# A minibinder against a YcfA family protein

Target, a YcfA family protein from Candidatus Peregrinibacteria, or possibly one domain of it: MIPKFPRMSSREVVTLLHEHGFHDARQRGSHLILIHPESGKHVVVPVGKKDLPIGTAKAIFRAAGIDVS

Starting design, a helical minibinder of 93 residues: SAERLAEALVRALVEGLEERFRAAGLSDEEARRKAAELKRQYLEFARRNPGLVIELARRFYERVRPEGLDPDTRRAMLFNMMQAELDERIAAQ

Structure prediction before any mutation:
């Protein structure tokens, strides 16, 4: 079976961000802002989504620099 | 003017950075230093490259428009795309 890029919930995306050193900083309504303290990078995750569009998840990871690690 | 618009776009990106660093566990001094430095880098970039900042914002807005996202999610995506691009360009100095 060939794995495909999985669809991720908001919760799964936040968990992955925590694993990469991001911390919860602030929630504004339906957004959670996470920040990586050493680099100053910060990303915004729409919360409460059981199924984020793949493009949304990819943009979050790109902003977080996860592909580069 | 282009310069004022570009600066306004960047100020929206850096709004509340100090509080965000504090919430992430940095001391008052570290949060203040890091927030001030990043804000300075972004504002300097916007002043030197106002047209580019505006074009990036326009390009990213057009990219997220067709996705049928709610307004809050669209705004989050714009912030993420703008930050990623600015961080990359500043790092490439």
């Amino acid at each position: 079976m060939i794995p495909k890029f999985p669809r991720m919930s908001s919760r799964e995306v936040v968990t992955l961000l925590h694993e990469h050193g991001f911390h919860d900083a602030r929630q504004r309504g339906s957004h959670l802002i996470l920040i990586h303290p050493e680099s100053g990078k910060h990303v915004v995750v729409p919360v409460g989504k059981k199924d984020l569009p793949i493009g949304t998840a990819k943009a979050i990871f790109r902003a977080a620099g996860i592909d580069v690690s | 003017s282009a310069e004022r618009l570009a600066e306004a776009l960047v100020r929206a990106l850096v709004e509340g950075l100090e509080e965000r660093f504090r919430a992430a566990g940095l001391s008052d001094e570290e949060a203040r230093r890091k927030a001030a430095e990043l804000k300075r880098q972004y504002l300097e970039f916007a002043r030197r490259n106002p047209g580019l900042v505006i074009e990036l914002a326009r390009r990213f807005y057009e990219r997220v428009r067709p996705e049928g996202l709610d307004p809050d999610t669209r705004r989050a995506m714009l912030f993420n795309m703008m930050q990623a691009e600015l961080d990359e360009r500043i790092a490439a100095q």

The site on the target combines a strand surface, including A25, I33, I35, H42 and V44, with a helical face running from G55 to A63. Binder helix 2 lies across the strands, helix 3 reaches the target's P37–G40 stretch, and helix 5 runs along both V44 and the helical face.

All structures and binding effects here are a model's predictions, plausible but never measured. Each variant makes one substitution in the reference, the best design up to that point.

## Helix 5 and the periphery

A84→S leaves predicted affinity about the same. The binder's alanine rests against target A63, whereas serine finds no steady partner, and binder L17, T73 and M77 lose some packing too. This small nonpolar contact appears dispensable, so the alanine stays without being essential.

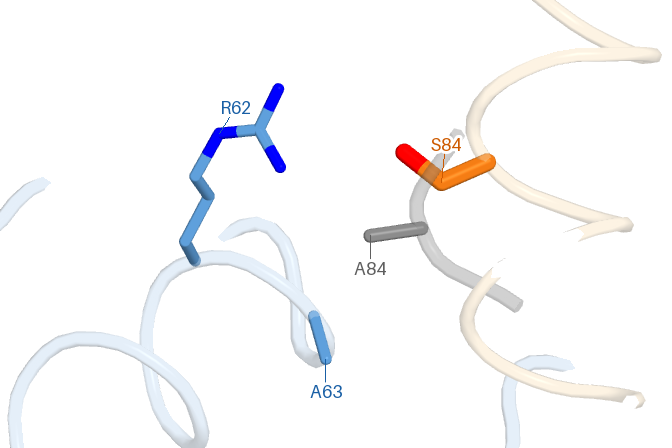
A84→S beside target R62 and A63, with the old side chain gray, the new one orange and target residues blue. Only one of the repeated predictions is pictured each time, with dashes for its possible hydrogen bonds; the text goes by what most predictions agree on, which may be fewer bonds.

R47→E increases predicted affinity and becomes the reference. Neither side chain at this helix 3 position makes steady contact with the target, and the only shift is that binder A24 takes over from L26 in packing against target P37. The contacts do not explain the gain. Since the target has more basic than acidic residues, a more negative binder may help through long-range electrostatics.

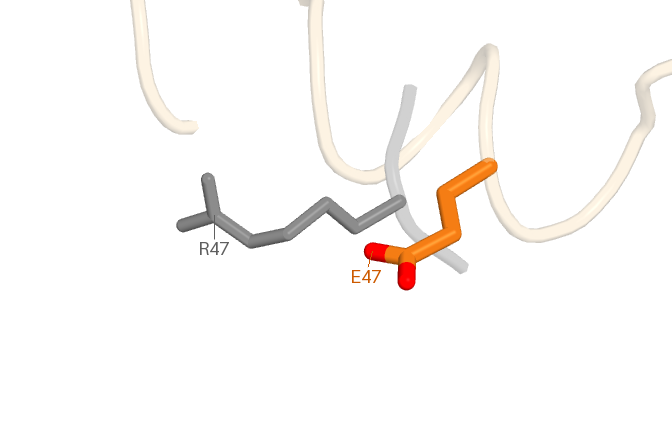
R47→E, with no target residue near enough to be drawn.

With L26→P, predicted affinity hardly moves. The leucine, in a binder loop, only grazes target P37. Proline gives up that contact, and binder F21 also slips off P37, which suggests some tolerance at this edge. The reference keeps L26.

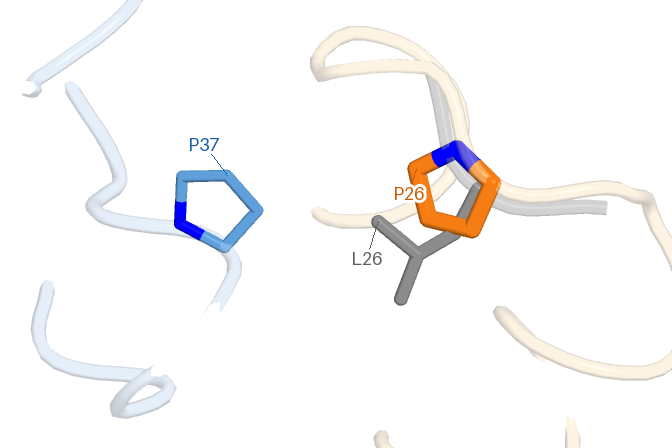
L26→P near target P37.

E85→L is predicted to destabilize the complex severely. In the reference, this helix 5 glutamate forms a salt bridge with target R62; with leucine, the model cannot place the binder reliably. A hydrocarbon side chain offers arginine neither an opposite charge nor a hydrogen bond acceptor, which is the likely cause.

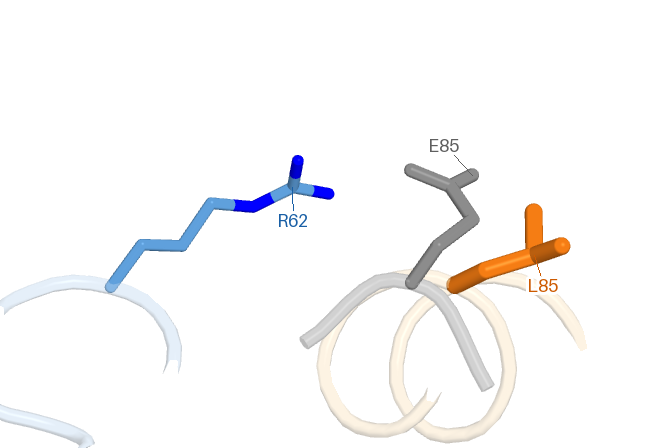
E85→L, overlaid on the reference pose, with target R62.

Predicted affinity decreases with T73→R. The compact threonine near the start of helix 5 packs against target P46, while the arginine variant has no trustworthy docked arrangement. A long cationic side chain may crowd this spot or be repelled by the nearby target K49.

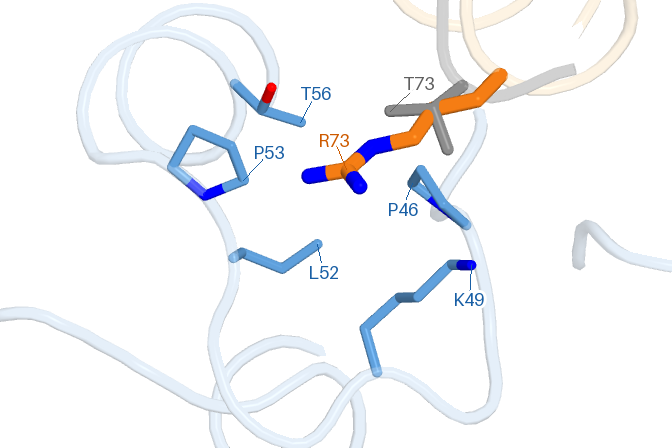
T73→R among target P46, K49, L52, P53 and T56.

## Around target H42 and V44

L13→W makes no appreciable difference to predicted affinity. Leucine in binder helix 1 only brushes target H42, and tryptophan packs against it more fully. There is evidently room for a large ring, but the added contact brings no computed benefit and is not kept.

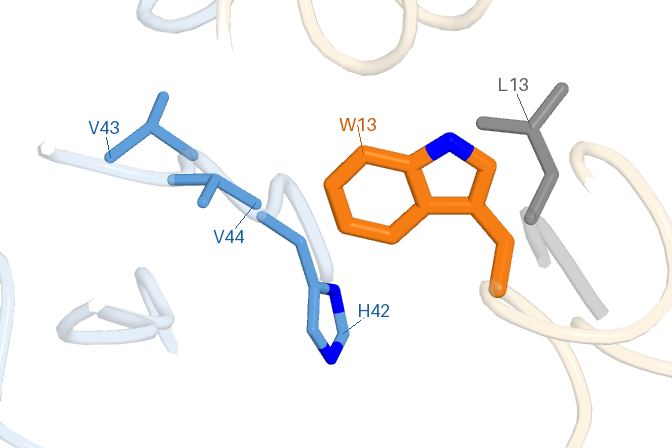
L13→W beside target H42, V43 and V44.

N80→W sharply decreases predicted affinity. The helix 5 asparagine hydrogen-bonds to the backbone of target V44 while packing against A59, I60 and A63, so it bridges the target's strand and helix. With tryptophan, no reliable binding mode emerges. The indole is probably too bulky for this junction and unable to reproduce the amide's bond.

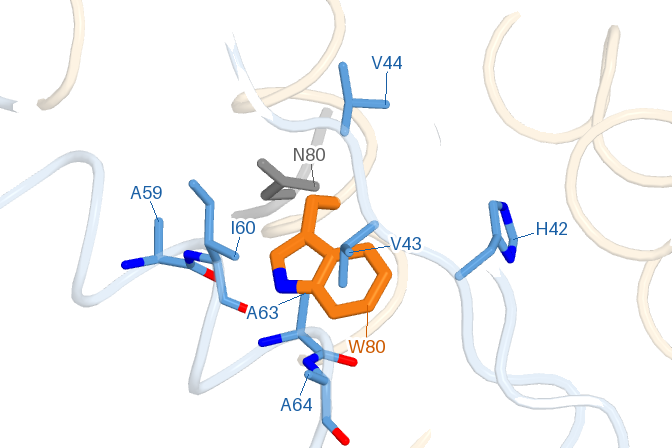
N80→W, overlaid on the reference pose, with target H42, V43, V44, A59, I60, A63 and A64.

A76→Q is also predicted to destabilize the complex strongly. One helical turn before N80, the binder's alanine nestles against target H31, V44 and P46. Glutamine leaves the model unsure where the binder sits. A methyl group presumably lets helix 5 approach closely, whereas a longer polar side chain would hold it away.

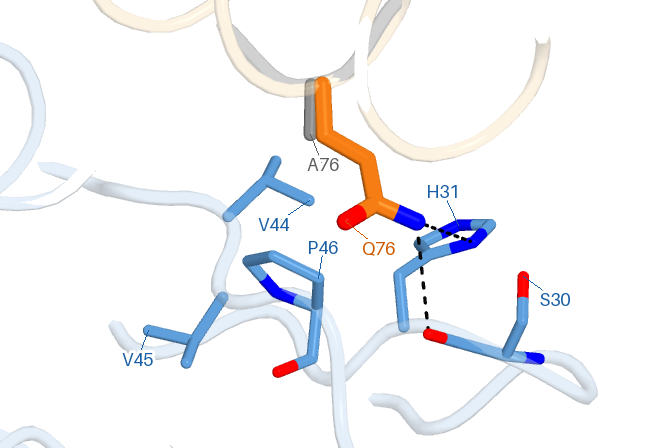
A76→Q among target S30, H31, V44, V45 and P46.

For N80→K, predicted affinity falls steeply. No dependable pose replaces the one in which asparagine bonds to the target's V44 backbone. Lysine is slimmer than tryptophan, but it is longer than asparagine and would bring a charge against the nonpolar A59, I60 and A63 of the target. Both features plausibly count against it.

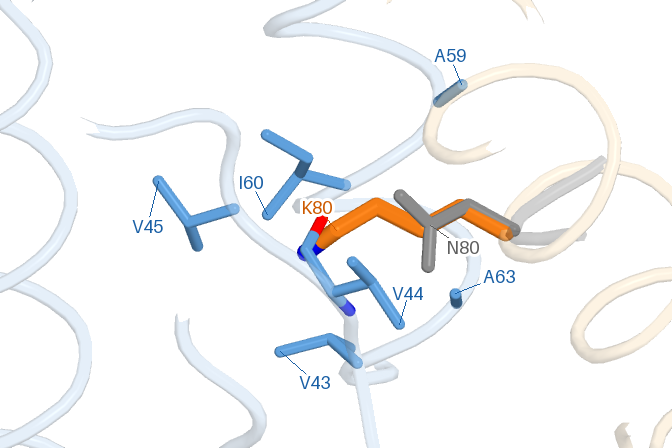
N80→K, overlaid on the reference pose, with target V43, V44, V45, A59, I60 and A63.

## Target G40 and the helical face

F21→Y decreases predicted affinity. Phenylalanine in binder helix 2 packs against target I35, P37 and G40. Tyrosine retains I35 and G40 and adds a hydrogen bond to the G40 backbone, but loses P37. Binder A24 also leaves P37, and binder D72 leaves target H31. Accommodating the hydroxyl may shift the binder enough to cost more in packing than the new bond returns.

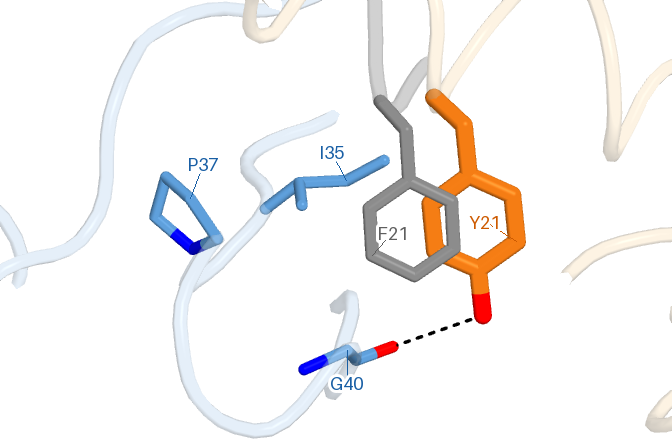
F21→Y beside target I35, P37 and G40.

L38→M has a neutral effect on predicted affinity. The flexible methionine in helix 3 settles against target G40, which leucine only skims, and binder L26 replaces A24 against target P37. These seem to be equivalent ways of covering the same edge, and L38 remains.

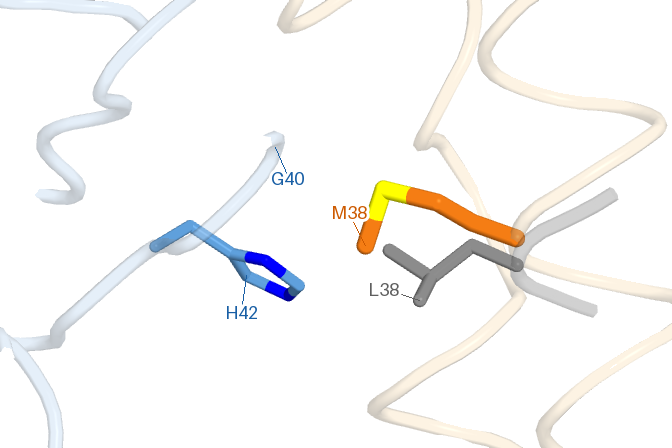
L38→M near target G40 and H42.

M77→A is predicted neither to stabilize nor to destabilize the complex. Methionine in helix 5 lies against target G55 and T56, while alanine makes only glancing contact with T56 and A59. Removing most of the side chain without penalty suggests that its nonpolar packing contributes little. The reference is unchanged.

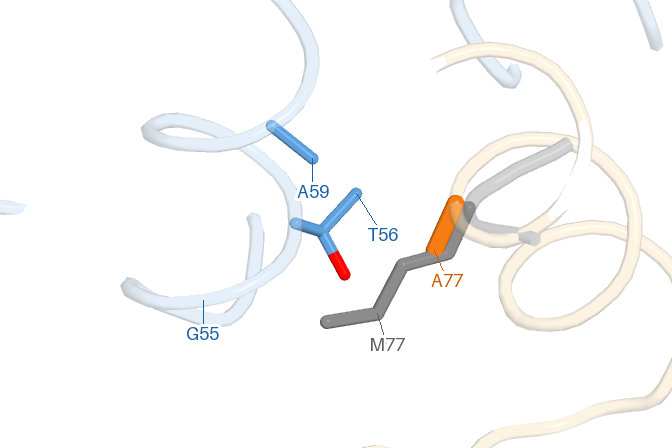
M77→A facing target G55, T56 and A59.

N80→Q produces a large decrease in predicted affinity. Glutamine has the same amide as asparagine and just one more methylene, yet the model again fails to settle on a pose. Together with the tryptophan and lysine variants, this points to a tight geometric requirement: asparagine seems to be the length that reaches the target's V44 backbone while fitting against its helix.

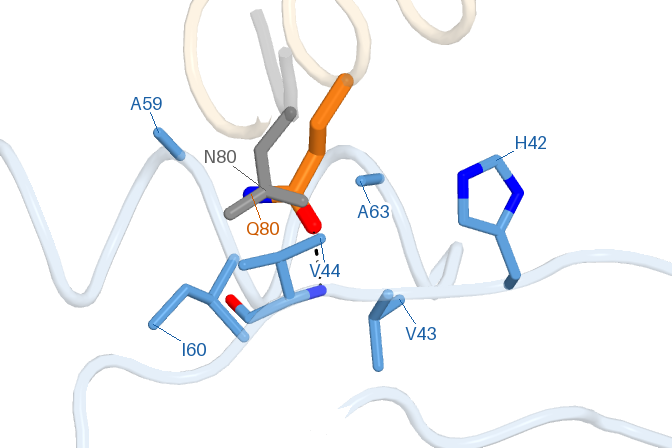
N80→Q among target H42, V43, V44, A59, I60 and A63.

## The strand surface from A25 to I35

After A23→Y, predicted affinity is essentially unchanged. Alanine in helix 2 contacts target A25, and tyrosine extends that contact to R26, while binder L26 again replaces A24 at target P37. Like position 13, this one accepts an aromatic ring without apparent reward, so the alanine is retained.

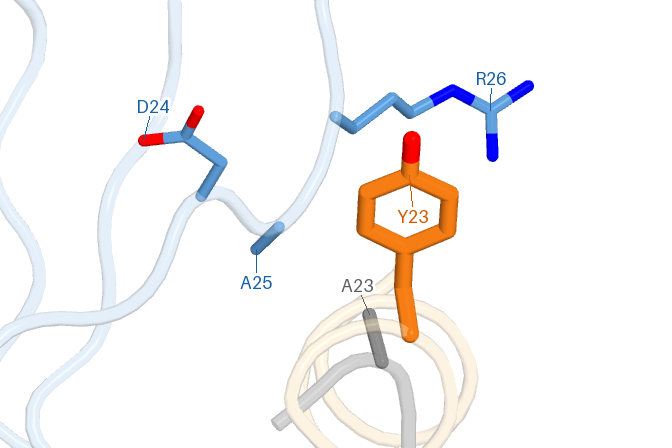
A23→Y beside target D24, A25 and R26.

R20→L greatly increases predicted affinity and joins R47→E in the reference. The helix 2 arginine packs against target A25, I33 and H42; leucine keeps these partners and adds R26 and I35. Elsewhere, the backbone of binder L13 gains a hydrogen bond to target H42, binder Q83 shifts its packing from H42 to A63, and binder D72 loses packing against H31.

The likely explanation is that a branched hydrocarbon suits the target's exposed isoleucines much better than a charged side chain. Leucine also removes a positive charge that, in the starting design, lies close to target R28.

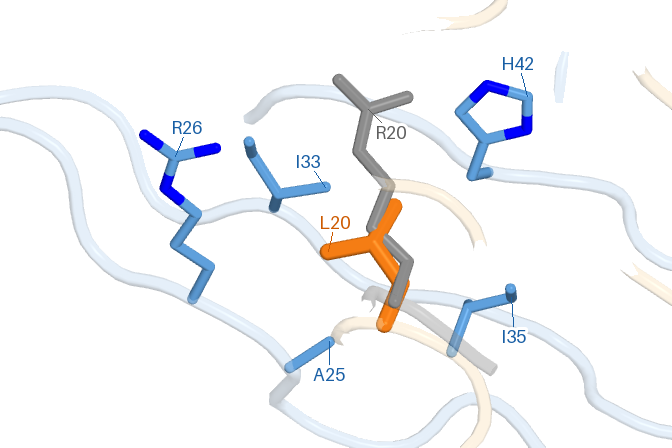
R20→L against target A25, R26, I33, I35 and H42.

## Along helix 5

R75→V leaves the predicted stability of the complex much as it is. Valine packs against target H31, which arginine scarcely reaches, but the substitution is not adopted. Replacing a binder arginine is therefore no general recipe, and the surface it faces probably matters.

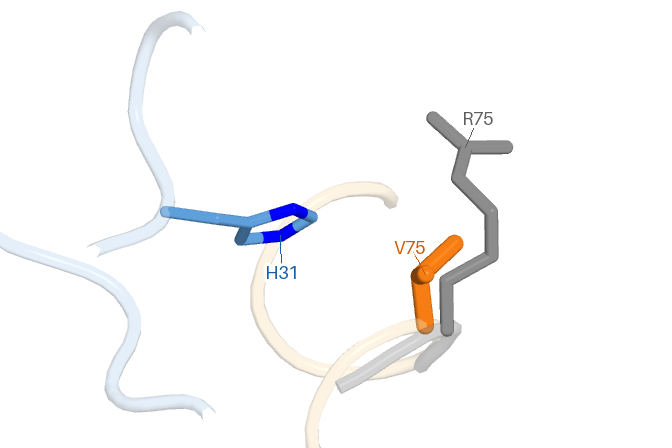
R75→V next to target H31.

E85→Q lowers predicted affinity substantially. Glutamine is nearly the same shape as glutamate, but it makes no steady target contact in place of the salt bridge to R62. The neighbors suffer too: binder Q83 loses its hydrogen bond to the target's H42 backbone and its packing on A63, and binder D87 loses a salt bridge to target K41. The negative charge appears to secure this whole end of the helix.

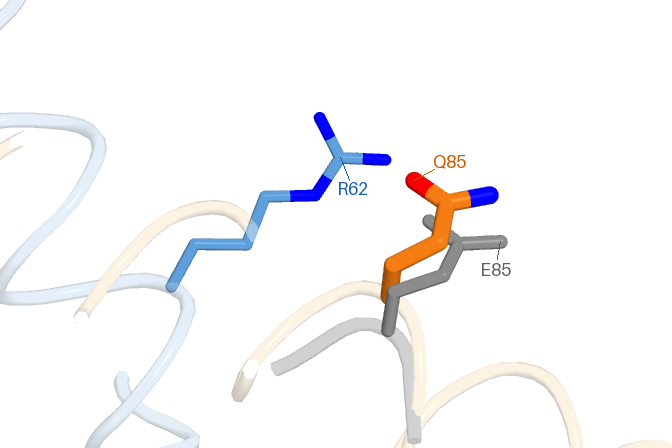
E85→Q opposite target R62.

E85→N is likewise predicted to be highly destabilizing. The shorter neutral amide cannot form the salt bridge with target R62, and the binder's placement becomes uncertain. Leucine, glutamine and asparagine differ in shape and polarity but all lack the carboxylate, making its loss the simplest shared explanation.

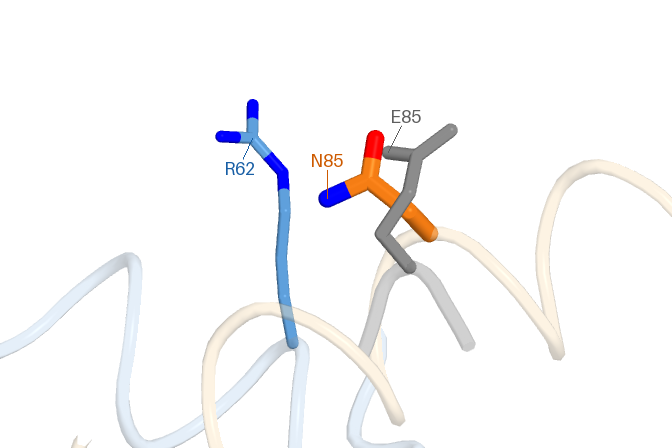
E85→N opposite target R62.

M77→Q is predicted to stabilize the complex and is carried forward. Glutamine preserves methionine's packing against target G55 and T56 and adds hydrogen bonds to both the backbone and the side chain of T56. Binder T73 also gains contact with target P53. Since alanine here is neutral, the improvement probably comes from these polar bonds rather than from simply removing methionine.

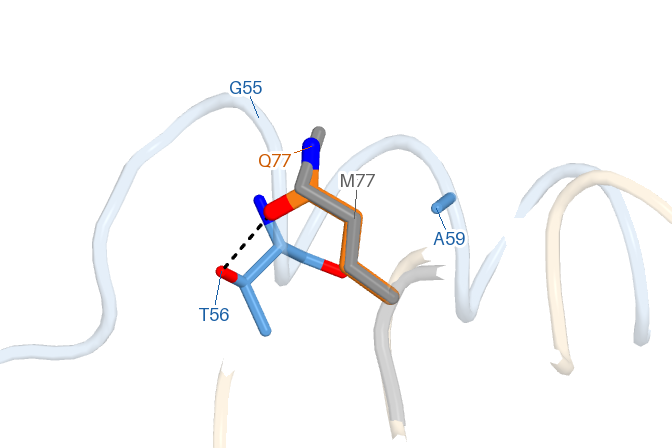
M77→Q facing target G55, T56 and A59.

## What the target wants

The best design combines R47→E, R20→L and M77→Q. Its modelled interface is confident, and its predicted affinity is far above that of the start.

Final design: SAERLAEALVRALVEGLEELFRAAGLSDEEARRKAAELKRQYLEFAERNPGLVIELARRFYERVRPEGLDPDTRRAQLFNMMQAELDERIAAQ

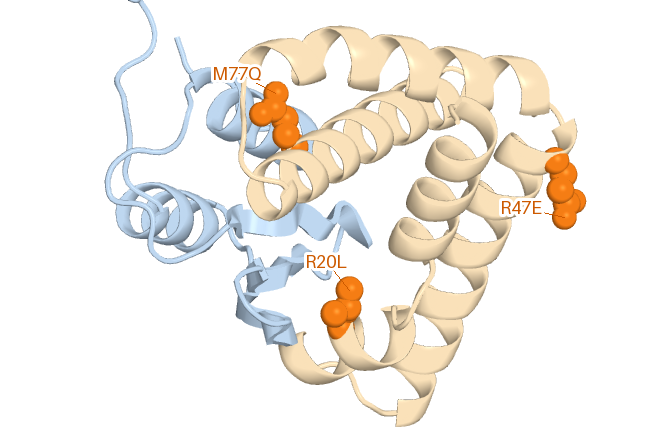
The whole final complex, with the target pale blue, the binder pale orange and the side chains that differ from the start as orange spheres.

The predictions favor nonpolar coverage of the target's strands by binder helix 2: leucine at 20 over I33 and I35, and phenylalanine rather than tyrosine at 21. On helix 5 they favor a small alanine at 76, glutamine at 77 to bond with target T56, asparagine at 80 to reach the target's V44 backbone, and glutamate at 85 to pair with target R62. Away from the contact surface, glutamate is preferred to arginine at binder position 47, for reasons that remain uncertain.

They disfavor larger side chains at binder positions 76 and 80, arginine at 20 or 73, and neutral replacements at 85. Extra packing from positions 13, 23, 38 and 75 brings no predicted gain in the variants tried, so matching size, charge and hydrogen bonding at the key positions appears to matter more than enlarging the contact area.